User: A histidine sits on a helix at the edge of my binding site on UspA, a universal stress protein from Alphaproteobacteria.

The target sequence: MYHHILISTDGSETAAKGLDHGLTLAKTLGAKVTIVTVTEAFPIYAAAAGGAWVAPIEVSGGFEESQKELADGILRTAKEAADKIGVVAEVLHIPNAQPAEAIVETAKVRDCSLICMSSHGRRGLGRLLLGSQTAEVLAHSPVPVLVVR

The starting minibinder, 70 residues long: SVKLRKFEDLSEELQEEVRFLRKFLKEDGVAVIFVKKEDGKTYLVIFDKYGNIEVRVYDENGNLIAVMYQ

Predicted starting complex, target first:
């Protein structure tokens, strides 16, 4: 059914539900797994809010290093979860990217047949609410998407 | 034109995927949304933690054109 599952995670407890569920699905199907985490680019507009255009030369170096350390920790935890359930998974950090775009592109490049991700939205009064990144992935995904709540 | 009123009106591939996922998710008790695009339509399949299913179908312009329950 699905031969290669892309699981996105941001390291949150909500994402841990999606990761666990996606790994269990992969084990059941004998699917390959890629676990991806995306770290965003330095928020230039937020830094420029005082009316100055900020050049991110030296600031971006420290930011990238701290984002890499964060991502490495996220992926280590994810790899441990995959190992514990007995699923062979590769881990991938995509730096300086918009999460939804990176997730969709990775699914294409790695020939994934399913994207598995989490959304921590409450059901509003009779409505289904999704996070903005989840909604963006759903809008652009070339493959089916499984969203764990 | 295809009538999208019952689960059996869905493509065989989508029916198979939904049946598999229903069995899998029911054992875990997890609420899940499965989204698949097919033939210019978007199928949003909502599984609750008890295995109940709602299918919403959207056309290529994002208009809701069908709702099914199982």
């Amino acid at each position: 059914m699905y031969h290669h599952i892309l699981i996105s995670t941001d390291g949150s407890e909500t994402a841990a539900k999606g990761l666990d569920h996606g790994l269990t699905l992969a084990k059941t199907l004998g699917a390959k797994v890629t676990i991806v985490t995306v770290t965003e680019a330095f928020p230039i507009y937020a830094a420029a809010a005082g009316g100055a255009w900020v050049a991110p030369i030296e600031v971006s170096g420290g930011f990238e290093e701290s984002q890499k350390e964060l991502a490495d920790g996220i992926l280590r935890t994810a790899k441990e979860a995959a190992d514990k359930i007995g699923v062979v998974a590769e881990v991938l950090h995509i730096p300086n990217a918009q999460p939804a775009e990176a997730i969709v592109e990775t699914a294409k490049v790695r020939d994934c047949s399913l994207i598995c991700m989490s959304s921590h939205g409450r059901r509003g009064l009779g409505r289904l609410l999704l996070g903005s990144q989840t909604a963006e992935v759903l809008a652009h995904s070339p493959v089916p998407v499984l969203v764990v709540r | 034109s295809v009538k999208l009123r019952k689960f059996e009106d869905l493509s065989e591939e989508l029916q198979e995927e939904v049946r598999f996922l229903r069995k899998f998710l029911k054992e875990d008790g997890v609420a899940v949304i499965f989204v698949k695009k097919e033939d210019g339509k978007t199928y949003l399949v909502i599984f609750d933690k008890y295995g109940n299913i709602e299918v919403r179908v959207y056309d290529e312009n994002g208009n809701l054109i069908a709702v099914m329950y199982q």

How do they meet?

Model: The binder's first helix lies against the target's N-terminus and the helix carrying that histidine, His21. Its first strand pairs with the target's last strand, around Val145 to Val148. All structures and binding effects here are computed predictions, not laboratory measurements.

User: On the binder's first helix, Phe24 rests against the target's Thr24 and Leu25. Tell me what Phe24→Tyr does to affinity.

Model: It leaves predicted affinity about the same, so the start remains the running best. Tyrosine keeps those contacts and hydrogen-bonds to the target backbone at His21 and Leu25. The new bonds may only repay the cost of taking the hydroxyl out of water.

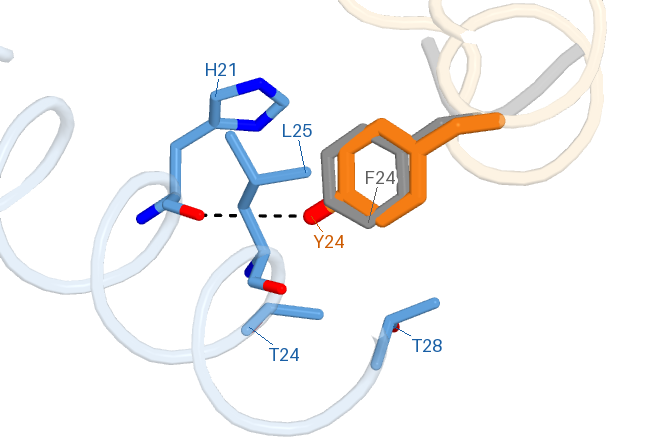
Phe24→Tyr, with the old side chain gray, the new one orange, and target His21, Thr24, Leu25 and Thr28 blue. The close-ups each come from a single predicted structure, whose polar contacts are dashed; the text goes by what most predictions agree on, which may be fewer bonds.

User: Say we put Leu21→Arg into that helix, where leucine touches target Leu146. Gain, loss, or no real change?

Model: A large predicted loss, and no reliable bound arrangement emerges. A charged group is probably hard to accommodate against this hydrophobic part of the target strand.

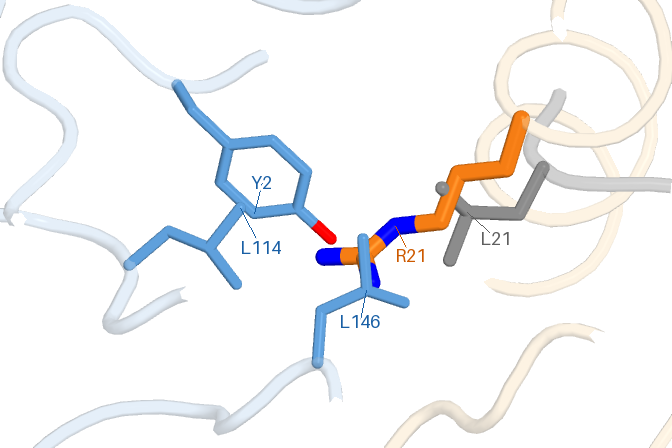
Leu21→Arg laid onto the earlier design's pose, near target Tyr2, Leu114 and Leu146.

User: Leu44, on the binder's second strand, has no steady target contact. Is Leu44→Met favourable?

Model: No, it is predicted to be strongly unfavourable. The binder cannot be placed with confidence, and direct contacts do not explain why. The longer, more flexible methionine might disturb the binder's own packing.

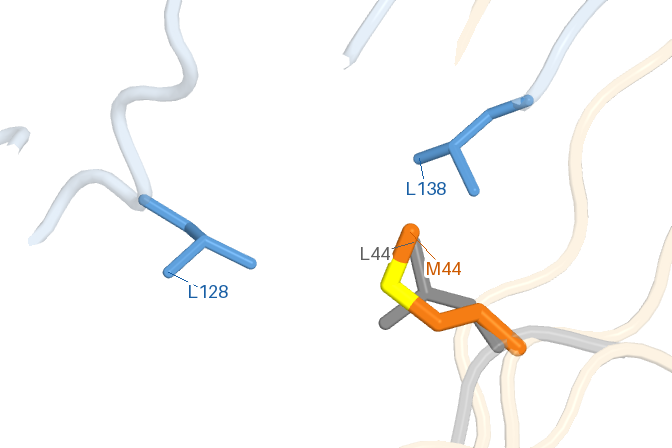
Leu44→Met laid onto the earlier design's pose, near target Leu128 and Leu138.

User: On the binder's first strand, Phe34 touches target Tyr2, Pro144 and Leu146, and Lys36 touches Pro144. Should Phe34→Leu with Lys36→Leu be avoided?

Model: Yes, modelled binding drops sharply, and no dependable complex forms. Leucine may fail to span the hydrophobic patch that the aromatic ring covers, though either substitution could be responsible.

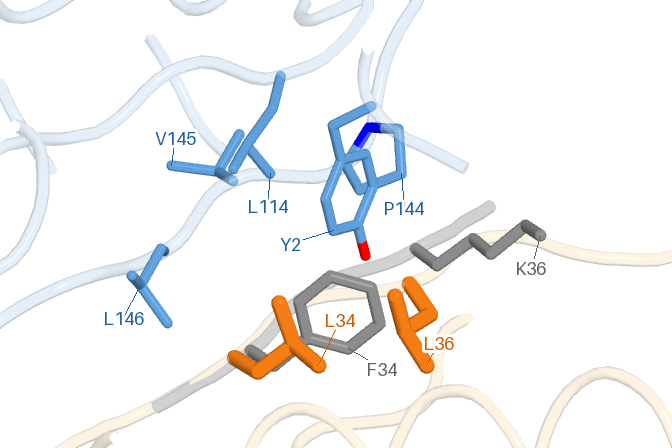
Phe34→Leu and Lys36→Leu beside target Tyr2, Pro144 and Leu146.

User: Binder Asp28, in the first helix, touches and hydrogen-bonds to target His21. Does Asp28→Asn, with Leu44→Val at the noncontacting position, improve or worsen binding?

Model: It improves predicted binding, and both substitutions enter the running best. Asn28 only grazes target His21 and Thr24, and Val44 makes no steady contact, so the contacts do not explain the gain. Removing a negative charge near target Asp20 could help, as could valine's preference for strands, but neither is isolated.

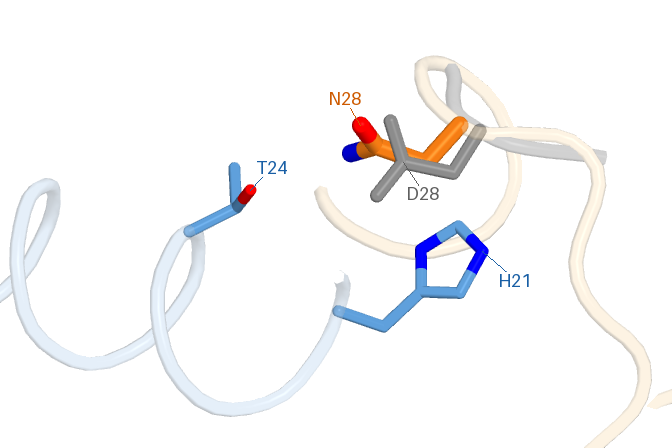
Asp28→Asn beside target His21 and Thr24.

User: Lys37, on the binder's first strand, hydrogen-bonds to the backbone of target Ala139. Tell me what Lys37→Tyr does to affinity.

Model: It lowers predicted affinity. Tyrosine bonds instead to the backbone of target Leu138 and lies against Ser141 and Val143. Lysine's positive charge may better suit the exposed carbonyls at the end of this target helix.

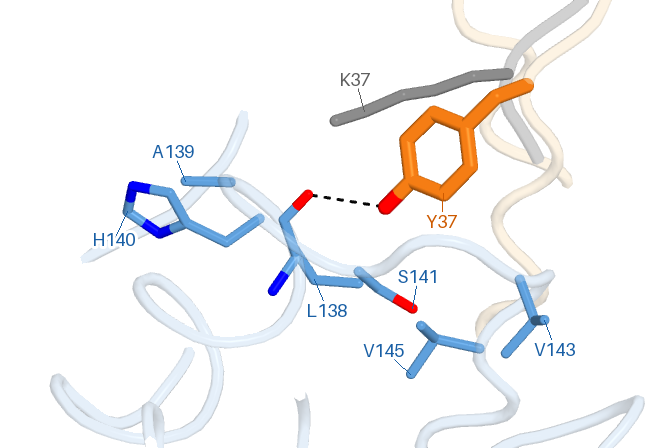
Lys37→Tyr near target Leu138, Ala139, Ser141 and Val143.

User: Glu17, in the binder's first helix, touches target Met1 and Tyr2 and hydrogen-bonds to Tyr2. Say we combine Glu17→Phe with Lys37→Met, replacing the partner of target Ala139. Gain, loss, or no real change?

Model: A predicted loss. Phe17 still touches both target residues but lacks the hydrogen bond, and Met37 merely brushes target Ser141. Each substitution removes a polar link, so either or both may matter.

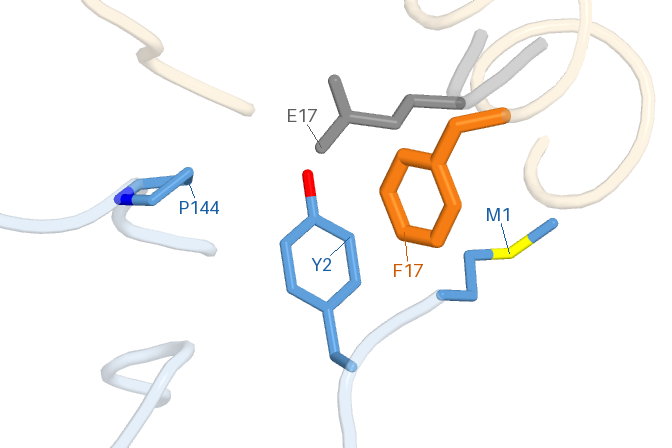
Glu17→Phe beside target Met1, Tyr2 and Pro144.

User: Binder Ile33 pairs its backbone with target Val147 and touches Arg149. Is Ile33→Trp favourable together with Glu17→Leu, at the position facing target Met1 and Tyr2?

Model: No, the pair is strongly unfavourable in the prediction. Trp33 keeps its position's contacts and reaches target Leu128 and Leu130, while Leu17 retains only packing against Tyr2. The lost hydrogen bond or the bulk of tryptophan may outweigh the added hydrophobic contact.

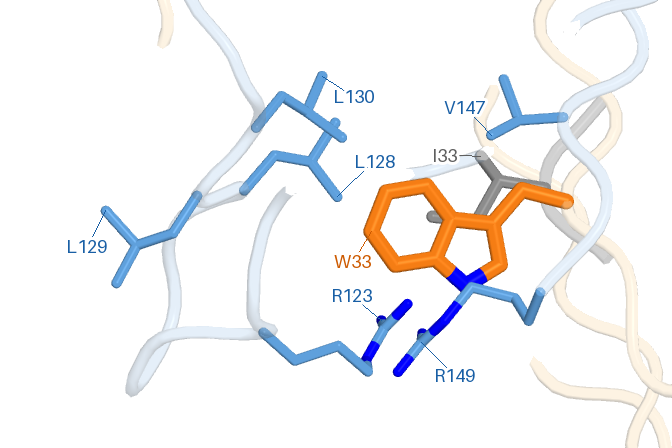
Ile33→Trp among target Leu128, Leu130, Val147 and Arg149.

User: Should Lys37→Glu be avoided, where the binder's lysine bonds to the backbone of target Ala139?

Model: Yes, binding is expected to drop. Glutamate makes no steady target contact, and its carboxylate cannot donate a hydrogen bond to a carbonyl. Alongside the tyrosine and methionine designs, this suggests a preference for a positively charged donor.

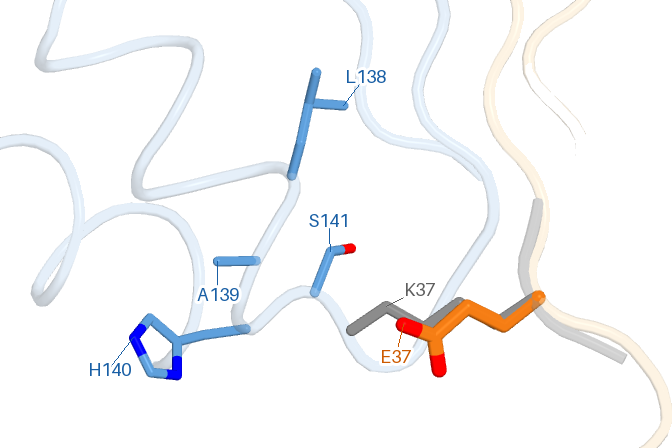
Lys37→Glu near target Leu138, Ala139, His140 and Ser141.

User: Phe20, in the binder's first helix, touches target Met1, Leu25, Thr28 and Leu29, while binder Phe34 covers target Tyr2, Pro144 and Leu146. Does Phe20→Ile with Phe34→Val improve or worsen binding?

Model: It greatly worsens predicted binding. Ile20 reaches only Met1, and Val34 only Leu146. Binder Leu21 picks up target Tyr2 and Leu25, apparently too little to make up for removing both rings.

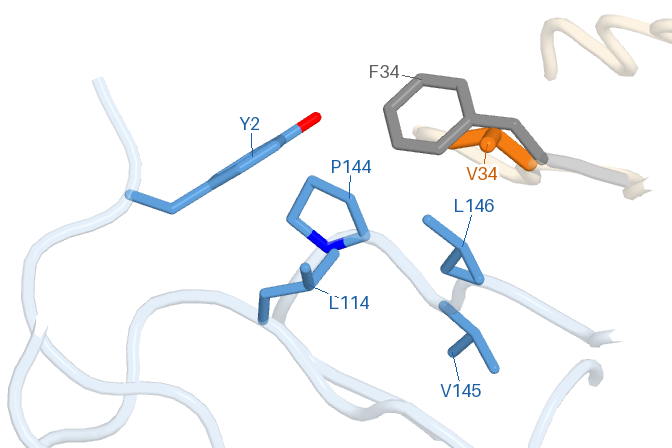
Phe34→Val beside target Tyr2, Pro144 and Leu146.

User: Tell me what Phe20→Val, at that same helix patch, does to affinity alongside Ile46→Val. Ile46, on the binder's second strand, just grazes target Arg149.

Model: Predicted affinity is about unchanged, and neither is carried forward. Val20 touches only target Met1, Val46 has no steady contact, and binder Leu21 gains target Leu25. The ring at position 20 seems dispensable here, which points toward Phe34→Val as the main cause of the previous loss without proving it.

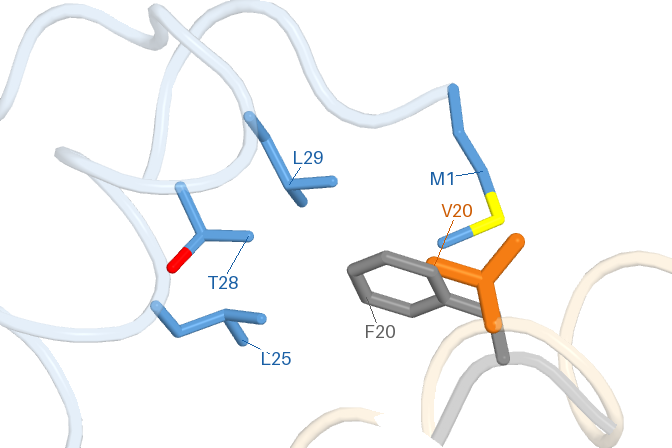
Phe20→Val near target Met1, Leu25, Thr28 and Leu29.

User: Binder Asn28 lightly brushes target His21 and Thr24. Say we introduce Asn28→Arg. Gain, loss, or no real change?

Model: A predicted gain, and Arg28 joins the running best. It forms a salt bridge with target Asp20, hydrogen-bonds to His21, and lies against His21 and Thr24. Its reach and positive charge probably suit this acidic spot better than aspartate or asparagine does.

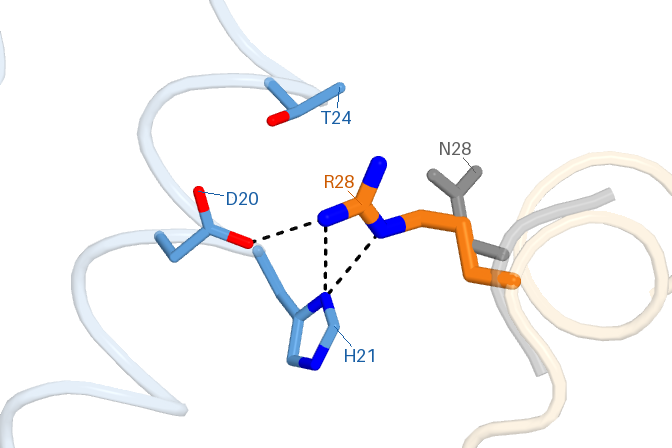
Asn28→Arg beside target Asp20, His21 and Thr24.

User: Val32, on the binder's first strand, touches target Leu146 and Val148. Is Val32→Ala favourable?

Model: Yes, it is predicted to be favourable, and Ala32 joins the running best. Alanine touches only Val148. Binder Phe34 gains contact with target Tyr2, while binder Leu21 loses target Leu146 and binder Lys37 loses a backbone hydrogen bond to target Leu138. A smaller side chain may let the strands settle together, though the contacts alone do not establish that.

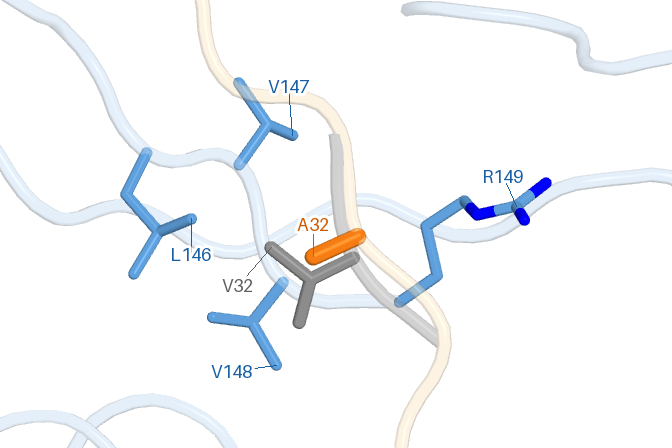
Val32→Ala beside target Leu146, Val147, Val148 and Arg149.

User: Lys49 sits in a binder loop without steady target contact. Should Lys49→Asp be avoided?

Model: Not necessarily; it is neutral in the prediction, and the running best keeps lysine. Aspartate only skims target Arg149, probably too loosely for the opposite charges to add much.

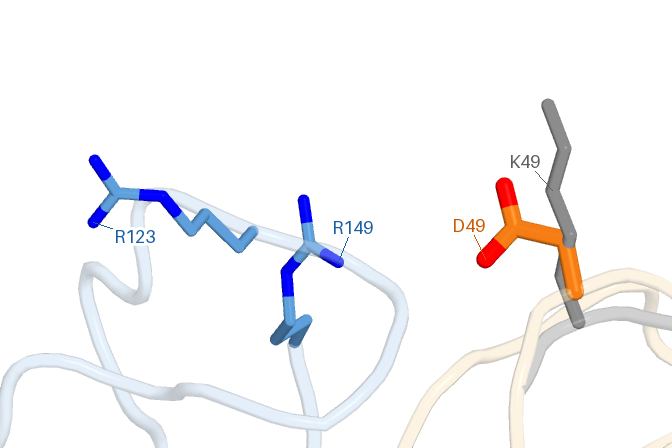
Lys49→Asp near target Arg123 and Arg149.

User: Binder Ala32 touches target Val148. Does Ala32→Leu improve or worsen binding?

Model: It worsens modelled binding. Leucine reaches target Leu146 as well, but the backbone hydrogen bond between binder Ala31 and target Arg149 disappears. Since alanine beats both valine and leucine, bulk here probably props the strands apart.

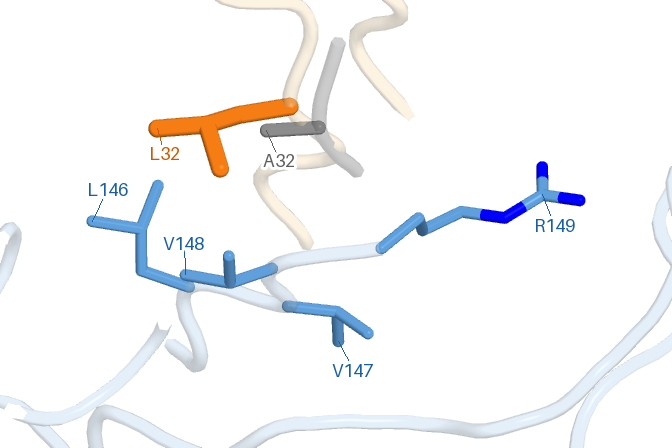
Ala32→Leu beside target Leu146, Val148 and Arg149.

User: Binder Phe24 rests on target Thr24 and Leu25, and binder Ile33 now touches target Leu128 while pairing with Val147. Tell me what Phe24→Tyr with Ile33→Lys does to affinity.

Model: It leaves computed affinity about level, so the running best stands. Tyr24 again bonds to the target backbone at His21 and Leu25, and Lys33 keeps the strand pairing but loses Leu128. Binder Arg28 loses its salt bridge, its hydrogen bond and its contact with target Thr24, so gains and losses may cancel.

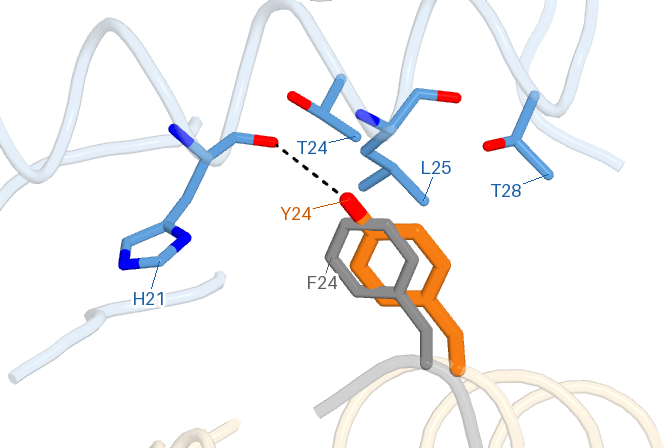
Phe24→Tyr near target His21, Thr24, Leu25 and Thr28.

User: Say we instead use Phe24→Ser alone, removing the ring that lies on target Thr24 and Leu25. Gain, loss, or no real change?

Model: No real change is predicted, and phenylalanine stays. Serine hydrogen-bonds to target His21, while binder Leu21 gains target Leu25 and binder Leu25 gains target His21. The Arg28 salt bridge goes, as do the contacts of binder Val30 with target His21 and binder Phe34 with target Tyr2. The neighbouring leucines may compensate for the missing ring.

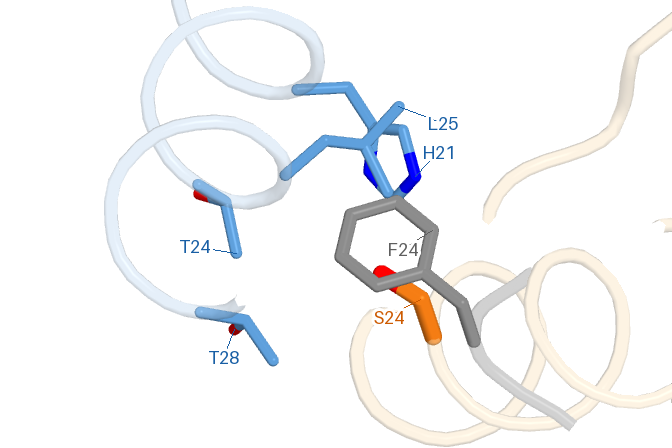
Phe24→Ser near target His21, Thr24, Leu25 and Thr28.

User: Binder Ala31, in a loop, shares a backbone hydrogen bond with target Arg149, and binder Phe34 covers target Tyr2, Pro144 and Leu146. Is Ala31→Gly with Phe34→Pro favourable?

Model: No, it is predicted to be strongly unfavourable, with no trustworthy placement of the binder. Proline removes the aromatic ring and fits poorly in a strand, while glycine loosens the loop before it. Either could undermine the strand pairing.

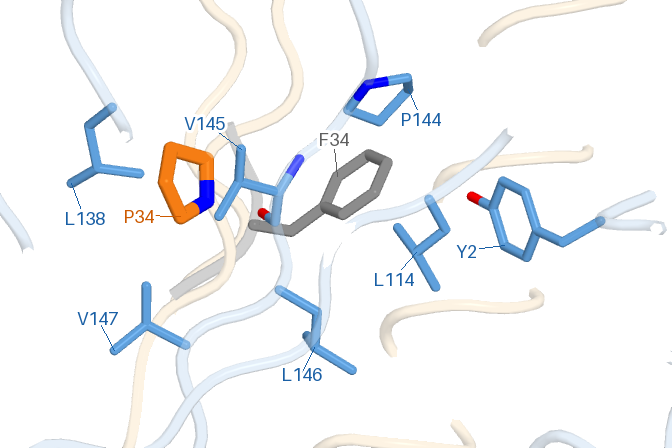
Phe34→Pro laid onto the earlier design's pose, near target Tyr2, Pro144, Val145 and Leu146.

User: Should Ile33→Ala be avoided, where the binder's isoleucine touches target Leu128 and pairs with Val147?

Model: Not necessarily; predicted binding is about the same, and isoleucine stays. Alanine keeps both contacts, and binder Phe34 gains target Leu114. Position 33 seems to contribute mainly through its backbone.

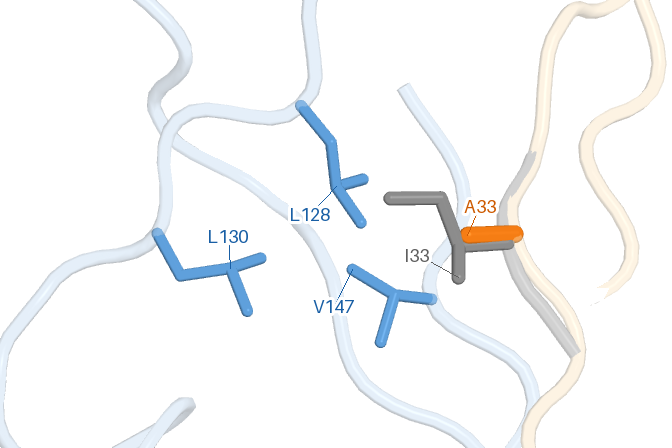
Ile33→Ala near target Leu128, Leu130 and Val147.

User: Which design is best overall?

Model: The one carrying Asp28→Arg, Val32→Ala and Leu44→Val relative to the start. It is predicted to bind far better than the start, with a confidently modelled interface.

Its sequence: SVKLRKFEDLSEELQEEVRFLRKFLKERGVAAIFVKKEDGKTYVVIFDKYGNIEVRVYDENGNLIAVMYQ

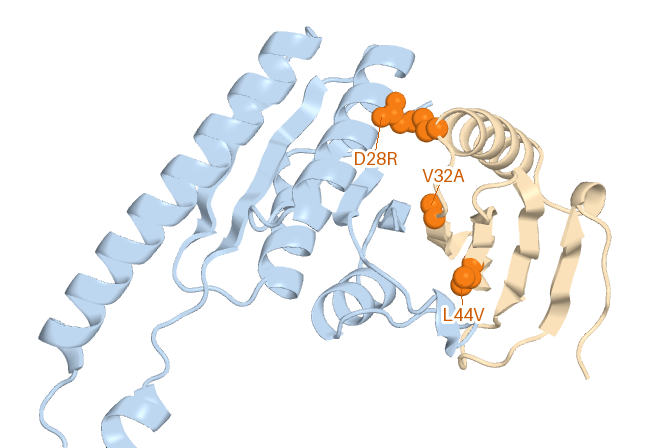
The final complex, with the target pale blue, the binder pale orange, and side chains that differ from the start as orange spheres.

User: What does this target want from a binder?

Model: The predictions favor a strand that extends the target's sheet, with backbone bonds from binder Ala31, Ile33 and Val35 to target Arg149, Val147 and Val145. Along it, they favor a small side chain at 32, lysine at 37 for the backbone of target Ala139, and probably phenylalanine at 34 over target Tyr2, Pro144 and Leu146. Every design replacing that ring fares far worse, although each carries a second substitution.

On the binder's helix, they favor arginine at 28 for target Asp20 and His21, and probably glutamate at 17 for target Tyr2. Binder positions 20, 24 and 33 can tolerate smaller side chains. The predictions argue against arginine at 21, bulk at 32, losing the positive charge at 37, and methionine at 44, even though that position makes no steady contact with the target.